A phenylalanine on a helix of the target, a putative bacterial adenylyl-sulfate kinase, offers a nonpolar surface in a site rich in charged side chains. The design facing it is an 84-residue helical minibinder.

Target sequence: MVIWMTGISGAGKTTIANSIIKSYKHKFPNLVNLDGDVIRQMYEDDLGYEEKDRIRQIKRIQKLCLFLENQNLIVIVSALYSNTELMDWNRKNFSEYFEIYLKATIDLVKERDPKGIYEKFAKGEEKNLVGLDIAWHEPKKPNLVIDMDKTKSFSDVKKNIIKNLHFLK

Starting binder: SLEERRRRFRRLLRAYLAYKYRYYREEKGMSADDADEVVREVREEALENMDDLLSDGMSDDDDLIEAFDMTMSAVVVAHRRRKQ

Modelled complex:
């Protein structure tokens, strides 16, 4: 099973995924976390942030997901870049697939700016940010959409996700 | 030590809100009335959700600060939109 969390940088993907792992890993030892930023670091940041390399990054994550799913692992993915072809591939190729879209406006993620990347972009010190100089392609067929602009409570977001993940019961 | 964790939560929240009040006043140019309103709303949301956050395994300070930032950003953006 692959649970794929997508959204622009600062939407909350890593925080939510880490919290789910902390709460459920003890009960489900086969639950694993594939964070896109961690995967970049594992490969020594060999891929850039241009759209071509973002596609390559997602395809790399997809292959890792297949490898882990075929070993009966439950894979939670935190991945930023999205397009129709990549998400259709996920739906076709994973045994069980659940797609979560953390929807956030640019205003919200600029206000959070947990990595400082939006501030750096404003200073001209950063480039290739999805939602600014790279187009954001919203997922067309997510199983769950959470409007992060309308949600003030982390616990409510997590409860909503858990309610939709029947294998966690 | 659930009561100890609640006390640590409240202490961290007070420090966080004091810092964010200064940040919005001094770095973002927010009026005192607007900063007070935002801080008050975030305090109320965070305290209402305290036991849920502590039970969700968000027990270290960095995890709690990330949750406070999620609440703060949503409150600030919503406040800004109401003033437009």
């Amino acid at each position: 099973m692959v649970i794929w969390m997508t959204g622009i940088s600062g939407a909350g993907k890593t925080t939510i995924a880490n919290s789910i792992i902390k709460s459920y890993k003890h009960k489900f030892p086969n639950l694993v976390n594939l964070d896109g930023d961690v995967i970049r670091q594992m490969y020594e940041d060999d891929l850039g942030y241009e759209e071509k390399d973002r596609i390559r990054q997602i395809k790399r994550i997809q292959k890792l997901c297949l490898f882990l799913e075929n070993q009966n692992l439950i894979v939670i993915v935190s991945a930023l870049y999205s397009n129709t072809e990549l998400m259709d591939w996920n739906r076709k190729n994973f045994s069980e697939y659940f797609e979560i879209y953390l929807k956030a406006t640019i205003d919200l993620v600029k206000e959070r700016d947990p990595k400082g990347i939006y501030e750096k972009f404003a200073k001209g010190e950063e480039k290739n940010l999805v939602g600014l100089d790279i187009a954001w392609h919203e997922p067309k067929k997510p199983n769950l959409v959470i409007d992060m602009d309308k949600t003030k409570s982390f616990s409510d977001v997590k409860k909503n996700i858990i309610k939709n993940l029947h294998f966690l019961k | 030590s659930l009561e100890e964790r609640r006390r640590r939560f409240r202490r961290l929240l007070r420090a966080y809100l004091a810092y964010k009040y200064r940040y919005y006043r001094e770095e973002k140019g927010m009026s005192a009335d607007d900063a007070d309103e935002v801080v008050r709303e975030v305090r109320e949301e965070a305290l209402e959700n305290m036991d849920d956050l502590l039970s969700d395994g968000m027990s270290d300070d960095d995890d709690l600060i990330e949750a406070f930032d999620m609440t703060m950003s949503a409150v600030v953006v919503a406040h800004r939109r109401r003033k437009q």

That phenylalanine is target F154, and binder L53, M58, A67 and M70 gather around it. Other binder residues reach target E111, K152 and K158. Every structure and outcome here is a computed view of the interface, with no laboratory measurement behind it. Each round makes swaps in the parent, the best binder so far.

Round 1 swaps E to R at position 66 and R to A at position 81, giving a far weaker predicted binder. In the parent, these helix 3 residues make polar contacts: E66 hydrogen-bonds to target T15, and R81 to target T105 while also pairing with D149. The variant cannot be placed reliably on the target, so its contacts are unknown and neither swap can be singled out.

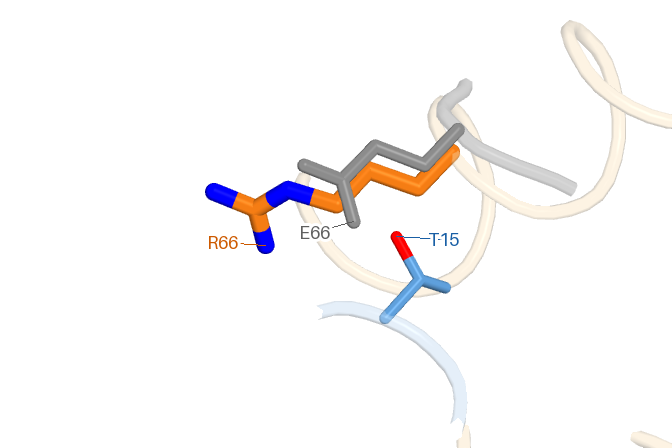
E to R at position 66 beside target T15, with the old side chain gray, the new one orange and the target blue. In every panel, a dashed line is a polar contact in that particular model; the description keeps to bonds found in a majority of the models.

Round 2 swaps E to D at position 45, and predicted binding stays about level. On helix 2, E45 rests against target K152, while the shorter aspartate only grazes K152 and S153. That packing seems to matter little, and the parent stays.

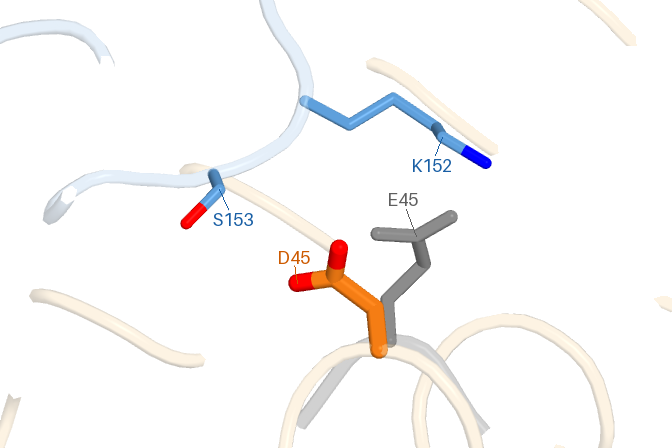
E to D at position 45, with target K152 and S153.

Round 3 swaps D to R at position 56, E to N at 66, M to V at 70 and R to H at 80. Of the two designs, the parent is by far the better predicted binder. Its D56 and R80 form salt bridges with target K158 and E111, its E66 bonds to T15, and its M70 lies against M148 and F154. The variant has no dependable placement, though charge repulsion near K158 and reduced nonpolar packing are plausible costs.

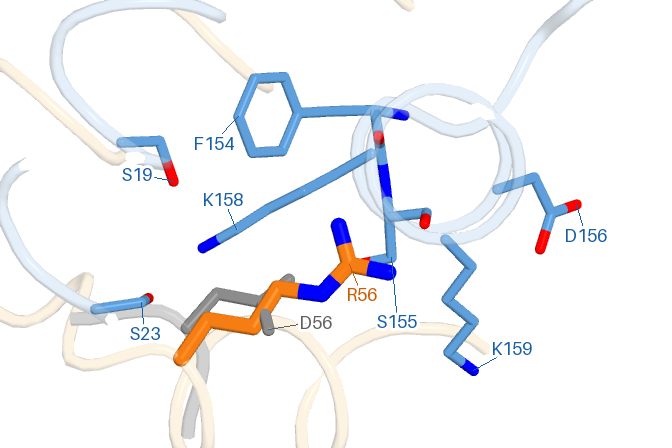
D to R at position 56, overlaid on the parent's pose near target S23, K158 and K159.

Round 4 swaps E to R at position 66 and M to R at position 70, and there is reason to expect much weaker binding. Again the modelled arrangement is uncertain. The parent's bond to target T15 is at stake, and a charged arginine probably suits target M148 and F154 poorly compared with methionine.

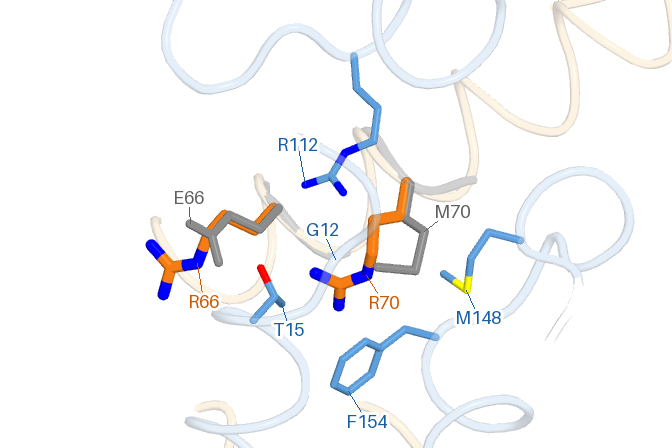
E to R at position 66 and M to R at 70, overlaid on the parent's pose near target T15, R112, M148 and F154.

Round 5 swaps T to K at position 71 and V to E at position 75, which makes the design bind worse in prediction. Both original helix 3 residues touch target K152, and T71 hydrogen-bonds to its backbone. K71 keeps only the packing, while E75 has no lasting contact. Binder E41 and A74 also lose their hold on K152, and N49 its bond to S153, suggesting a looser fit along this target loop.

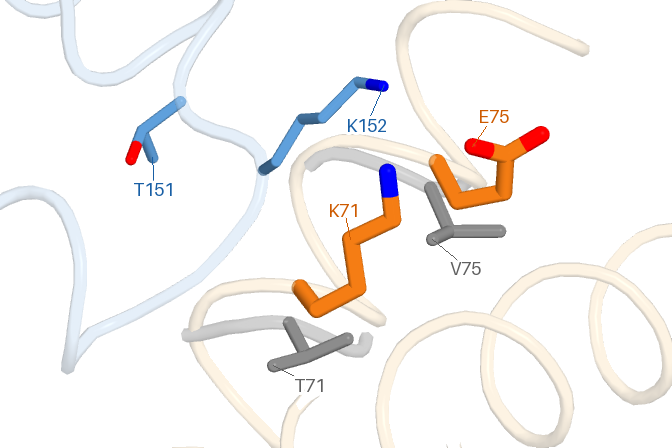
T to K at position 71 and V to E at 75, with target T151 and K152.

Round 6 swaps Y to R at position 19, E to D at 45, N to H at 49 and E to A at 66. The variant is the stronger predicted binder and becomes the parent. H49 keeps the asparagine's hydrogen bond to target S153 and adds packing against S155. A66 gives up the bond to target T15, so that bond appears dispensable. D45 eases off target K152, and position 19 makes no persistent contact either way. The histidine may help, but the credit belongs to the set.

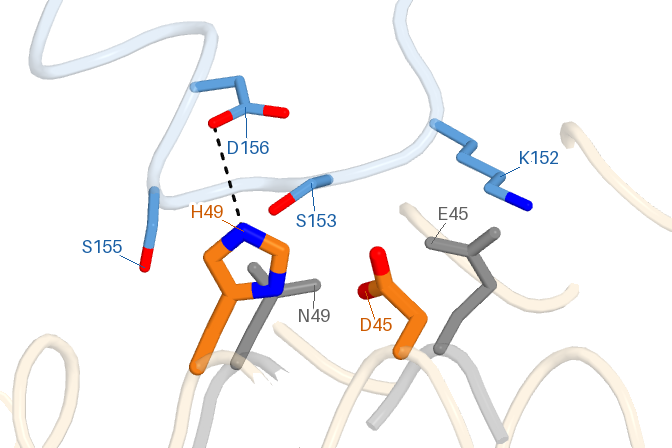
N to H at position 49 and E to D at 45, with target K152, S153, S155 and D156.

Round 7 swaps G to Q at position 57, with no real shift in predicted binding. The loop glycine brushes target K22 and S23, and glutamine brushes K22 and H26. Binder D56 loses a backbone hydrogen bond with target K158 at no evident cost. The swap is not kept.

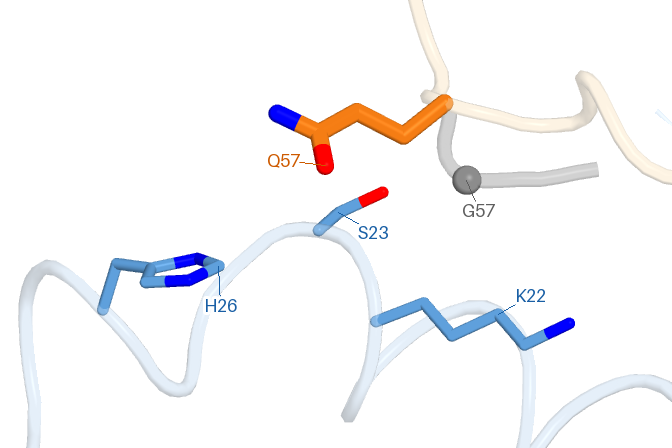
G to Q at position 57, with target K22, S23 and H26.

Round 8 swaps Y to F at position 24, and the better predicted binder of the pair is the parent. From helix 1, Y24 leans on target E111 and hydrogen-bonds to it. Phenylalanine lacks the hydroxyl and hardly reaches E111, and a salt bridge from binder R81 to target D107 also goes. The hydroxyl probably holds the ring against the carboxylate.

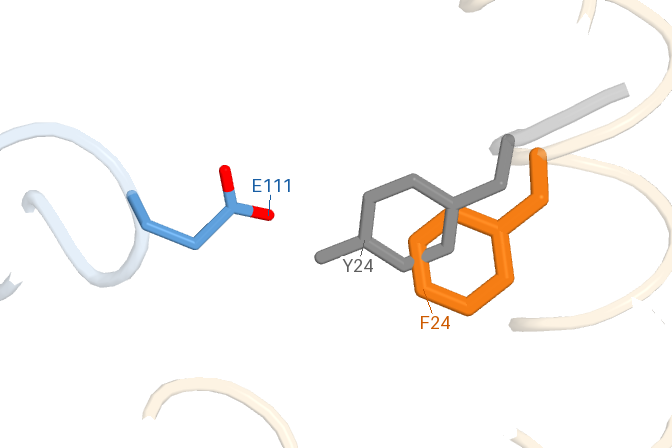
Y to F at position 24, with target E111.

Round 9 swaps V to S at position 76, which is expected to weaken binding. Valine on helix 3 sits against target E111. Serine keeps that contact and adds a hydrogen bond, but binder Y24 stops packing there. The new bond apparently fails to repay the lost packing and the cost of taking a hydroxyl out of water.

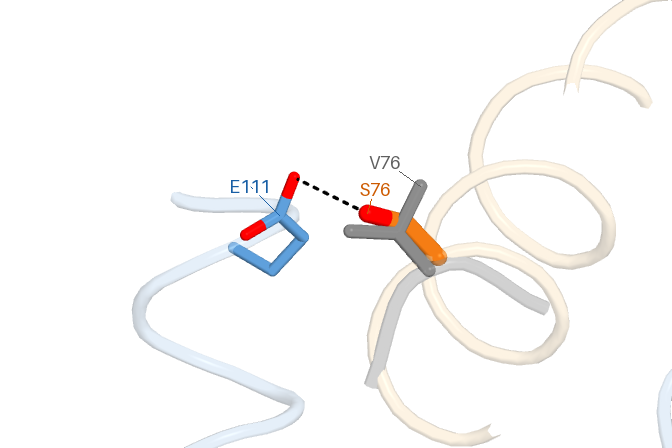
V to S at position 76, with target E111.

Round 10 swaps E to Y at position 41, making the design bind better in prediction, and it becomes the parent. On helix 2, a salt bridge with target K152 gives way to a glancing contact. Binder D45 and H49 gain hydrogen bonds to target S153 and K159, although D45 nears the like-charged D156. Binder D56 and T71 lose some contact with target K158 and K152. These mixed changes do not clearly explain the gain.

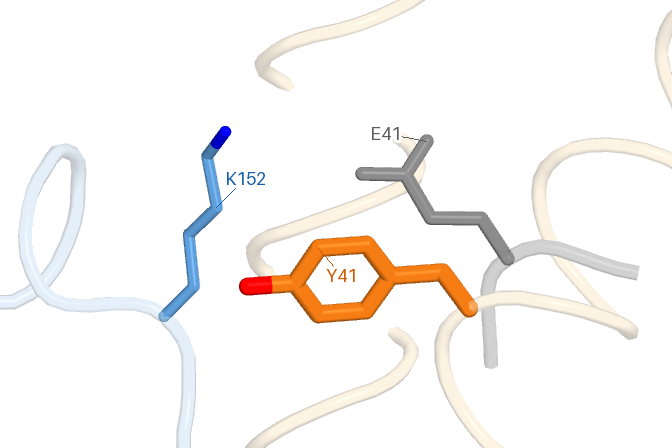
E to Y at position 41, with target K152.

Round 11 swaps Y to N at position 24 and D to Q at position 56, yielding a much weaker predicted binder. The short N24 loses target E111. Neutral Q56 still hydrogen-bonds to target K158 but cannot form the salt bridge, and binder H49 loses its bond to K159. New contacts from binder K28 and V76 to E111 evidently do not compensate.

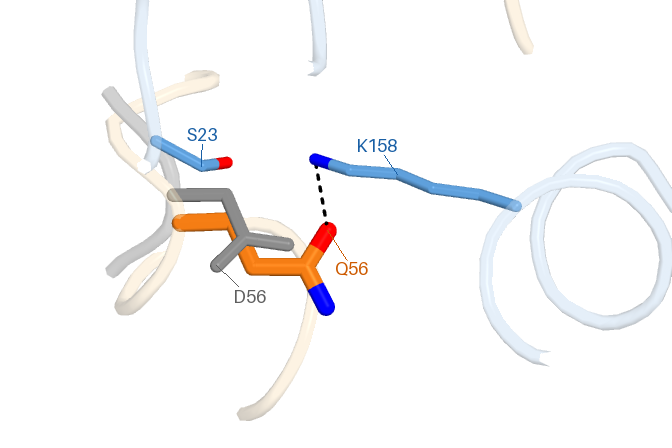
D to Q at position 56, with target S23 and K158.

Round 12 swaps G to E at position 57 and A to W at position 66, and predicted binding falls sharply. E57 loses glycine's faint contact with target K22, while W66 presses on target T15, which alanine only skims. Binder H49 loses its bond to target K159, and D56 its backbone-to-backbone bond with S23. The bulky ring may displace the binder, but the loop swap could also contribute.

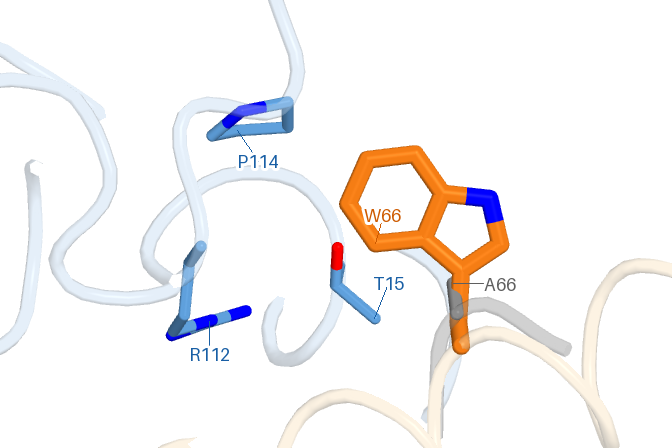
A to W at position 66, with target T15, R112 and P114.

Round 13 swaps Y to E at position 41 and V to N at position 76. Between parent and variant, the prediction strongly favors the parent. E41 regains its salt bridge with target K152 and binder T71 re-engages that lysine, but the D45 and H49 bonds from round 10 vanish. N76 packs more closely on target E111 than valine does. Undoing an earlier gain probably hurts, and a polar residue at 76 may add to the loss.

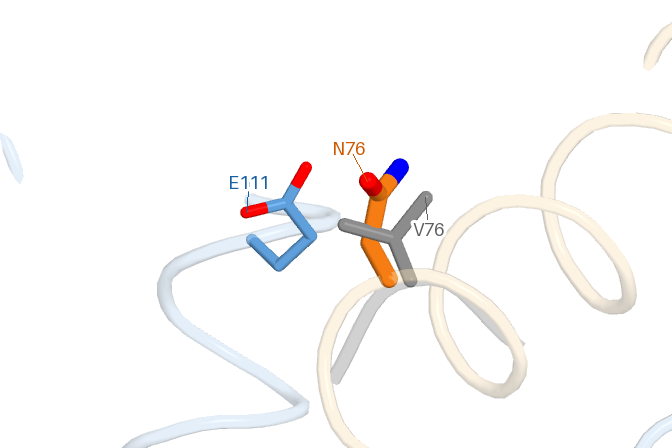
V to N at position 76, with target E111.

Round 14 swaps D to H at position 52 and G to Y at position 57, and binding is expected to be about the same. Marginal contacts with target K159 and K22 disappear, as does the backbone-to-backbone bond between binder D56 and target S23. Both positions seem peripheral, and the parent stays.

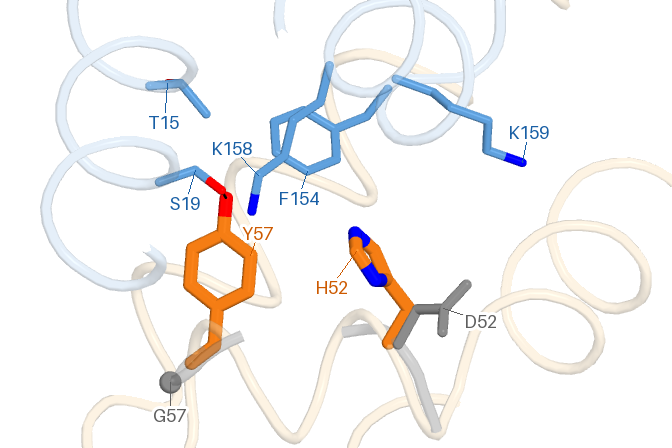
D to H at position 52 and G to Y at 57, with target S19, F154, K158 and K159.

Round 15 swaps L to F at position 53 and A to M at position 74, which improves predicted binding, and both are kept. F53, like leucine, meets target F154, now with an aromatic ring. Where A74 touches target K152, the longer M74 reaches M148, T151 and S153. Binder Y41 gains a bond to the K152 backbone and V76 settles against E111, while M70 and V75 lose packing on target R112 and K152. Fuller nonpolar packing is a likely cause, though neither swap is tested alone.

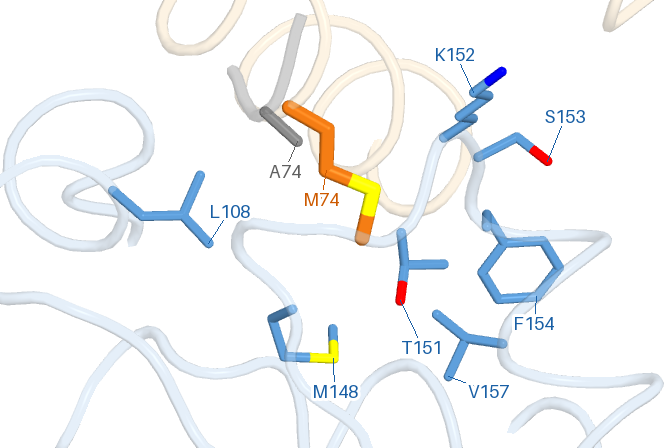
A to M at position 74, with target M148, T151, K152, S153 and F154.

The round 15 design is the best overall, with far stronger predicted binding than the start. It carries R19, Y41, D45, H49, F53, A66 and M74.

Final binder: SLEERRRRFRRLLRAYLARKYRYYREEKGMSADDADEVVRYVREDALEHMDDFLSDGMSDDDDLIAAFDMTMSMVVVAHRRRKQ

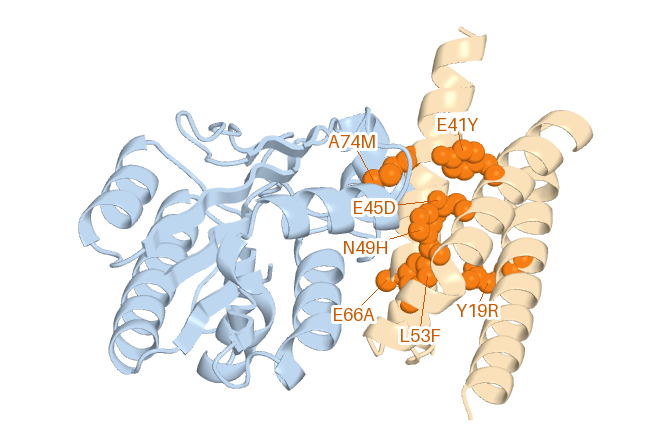
The final complex, with the target pale blue, the binder pale orange and side chains that differ from the start as orange spheres.

The predictions favor a nonpolar core over target F154 and M148, supplied by binder F53, M58, A67, M70 and M74. At target E111 they favor a hydrogen-bonding tyrosine at binder position 24 and a nonpolar valine at 76, both supported by single swaps, alongside the R80 salt bridge. Along target K152 to K159, binder position 41 does better as tyrosine than as glutamate, and D45, H49 and T71 supply hydrogen bonds. Complementary charges complete the interface, with binder D56, D63 and R81 facing target K158, K22 and D149.

Binder positions 52 and 57 tolerate some change. The predictions disfavor losing the hydroxyl at 24 or making 76 polar. On the less direct evidence of combined swaps, they also disfavor bulk at 66, charge at 70, 71 or 75, and loss of the acid at 56.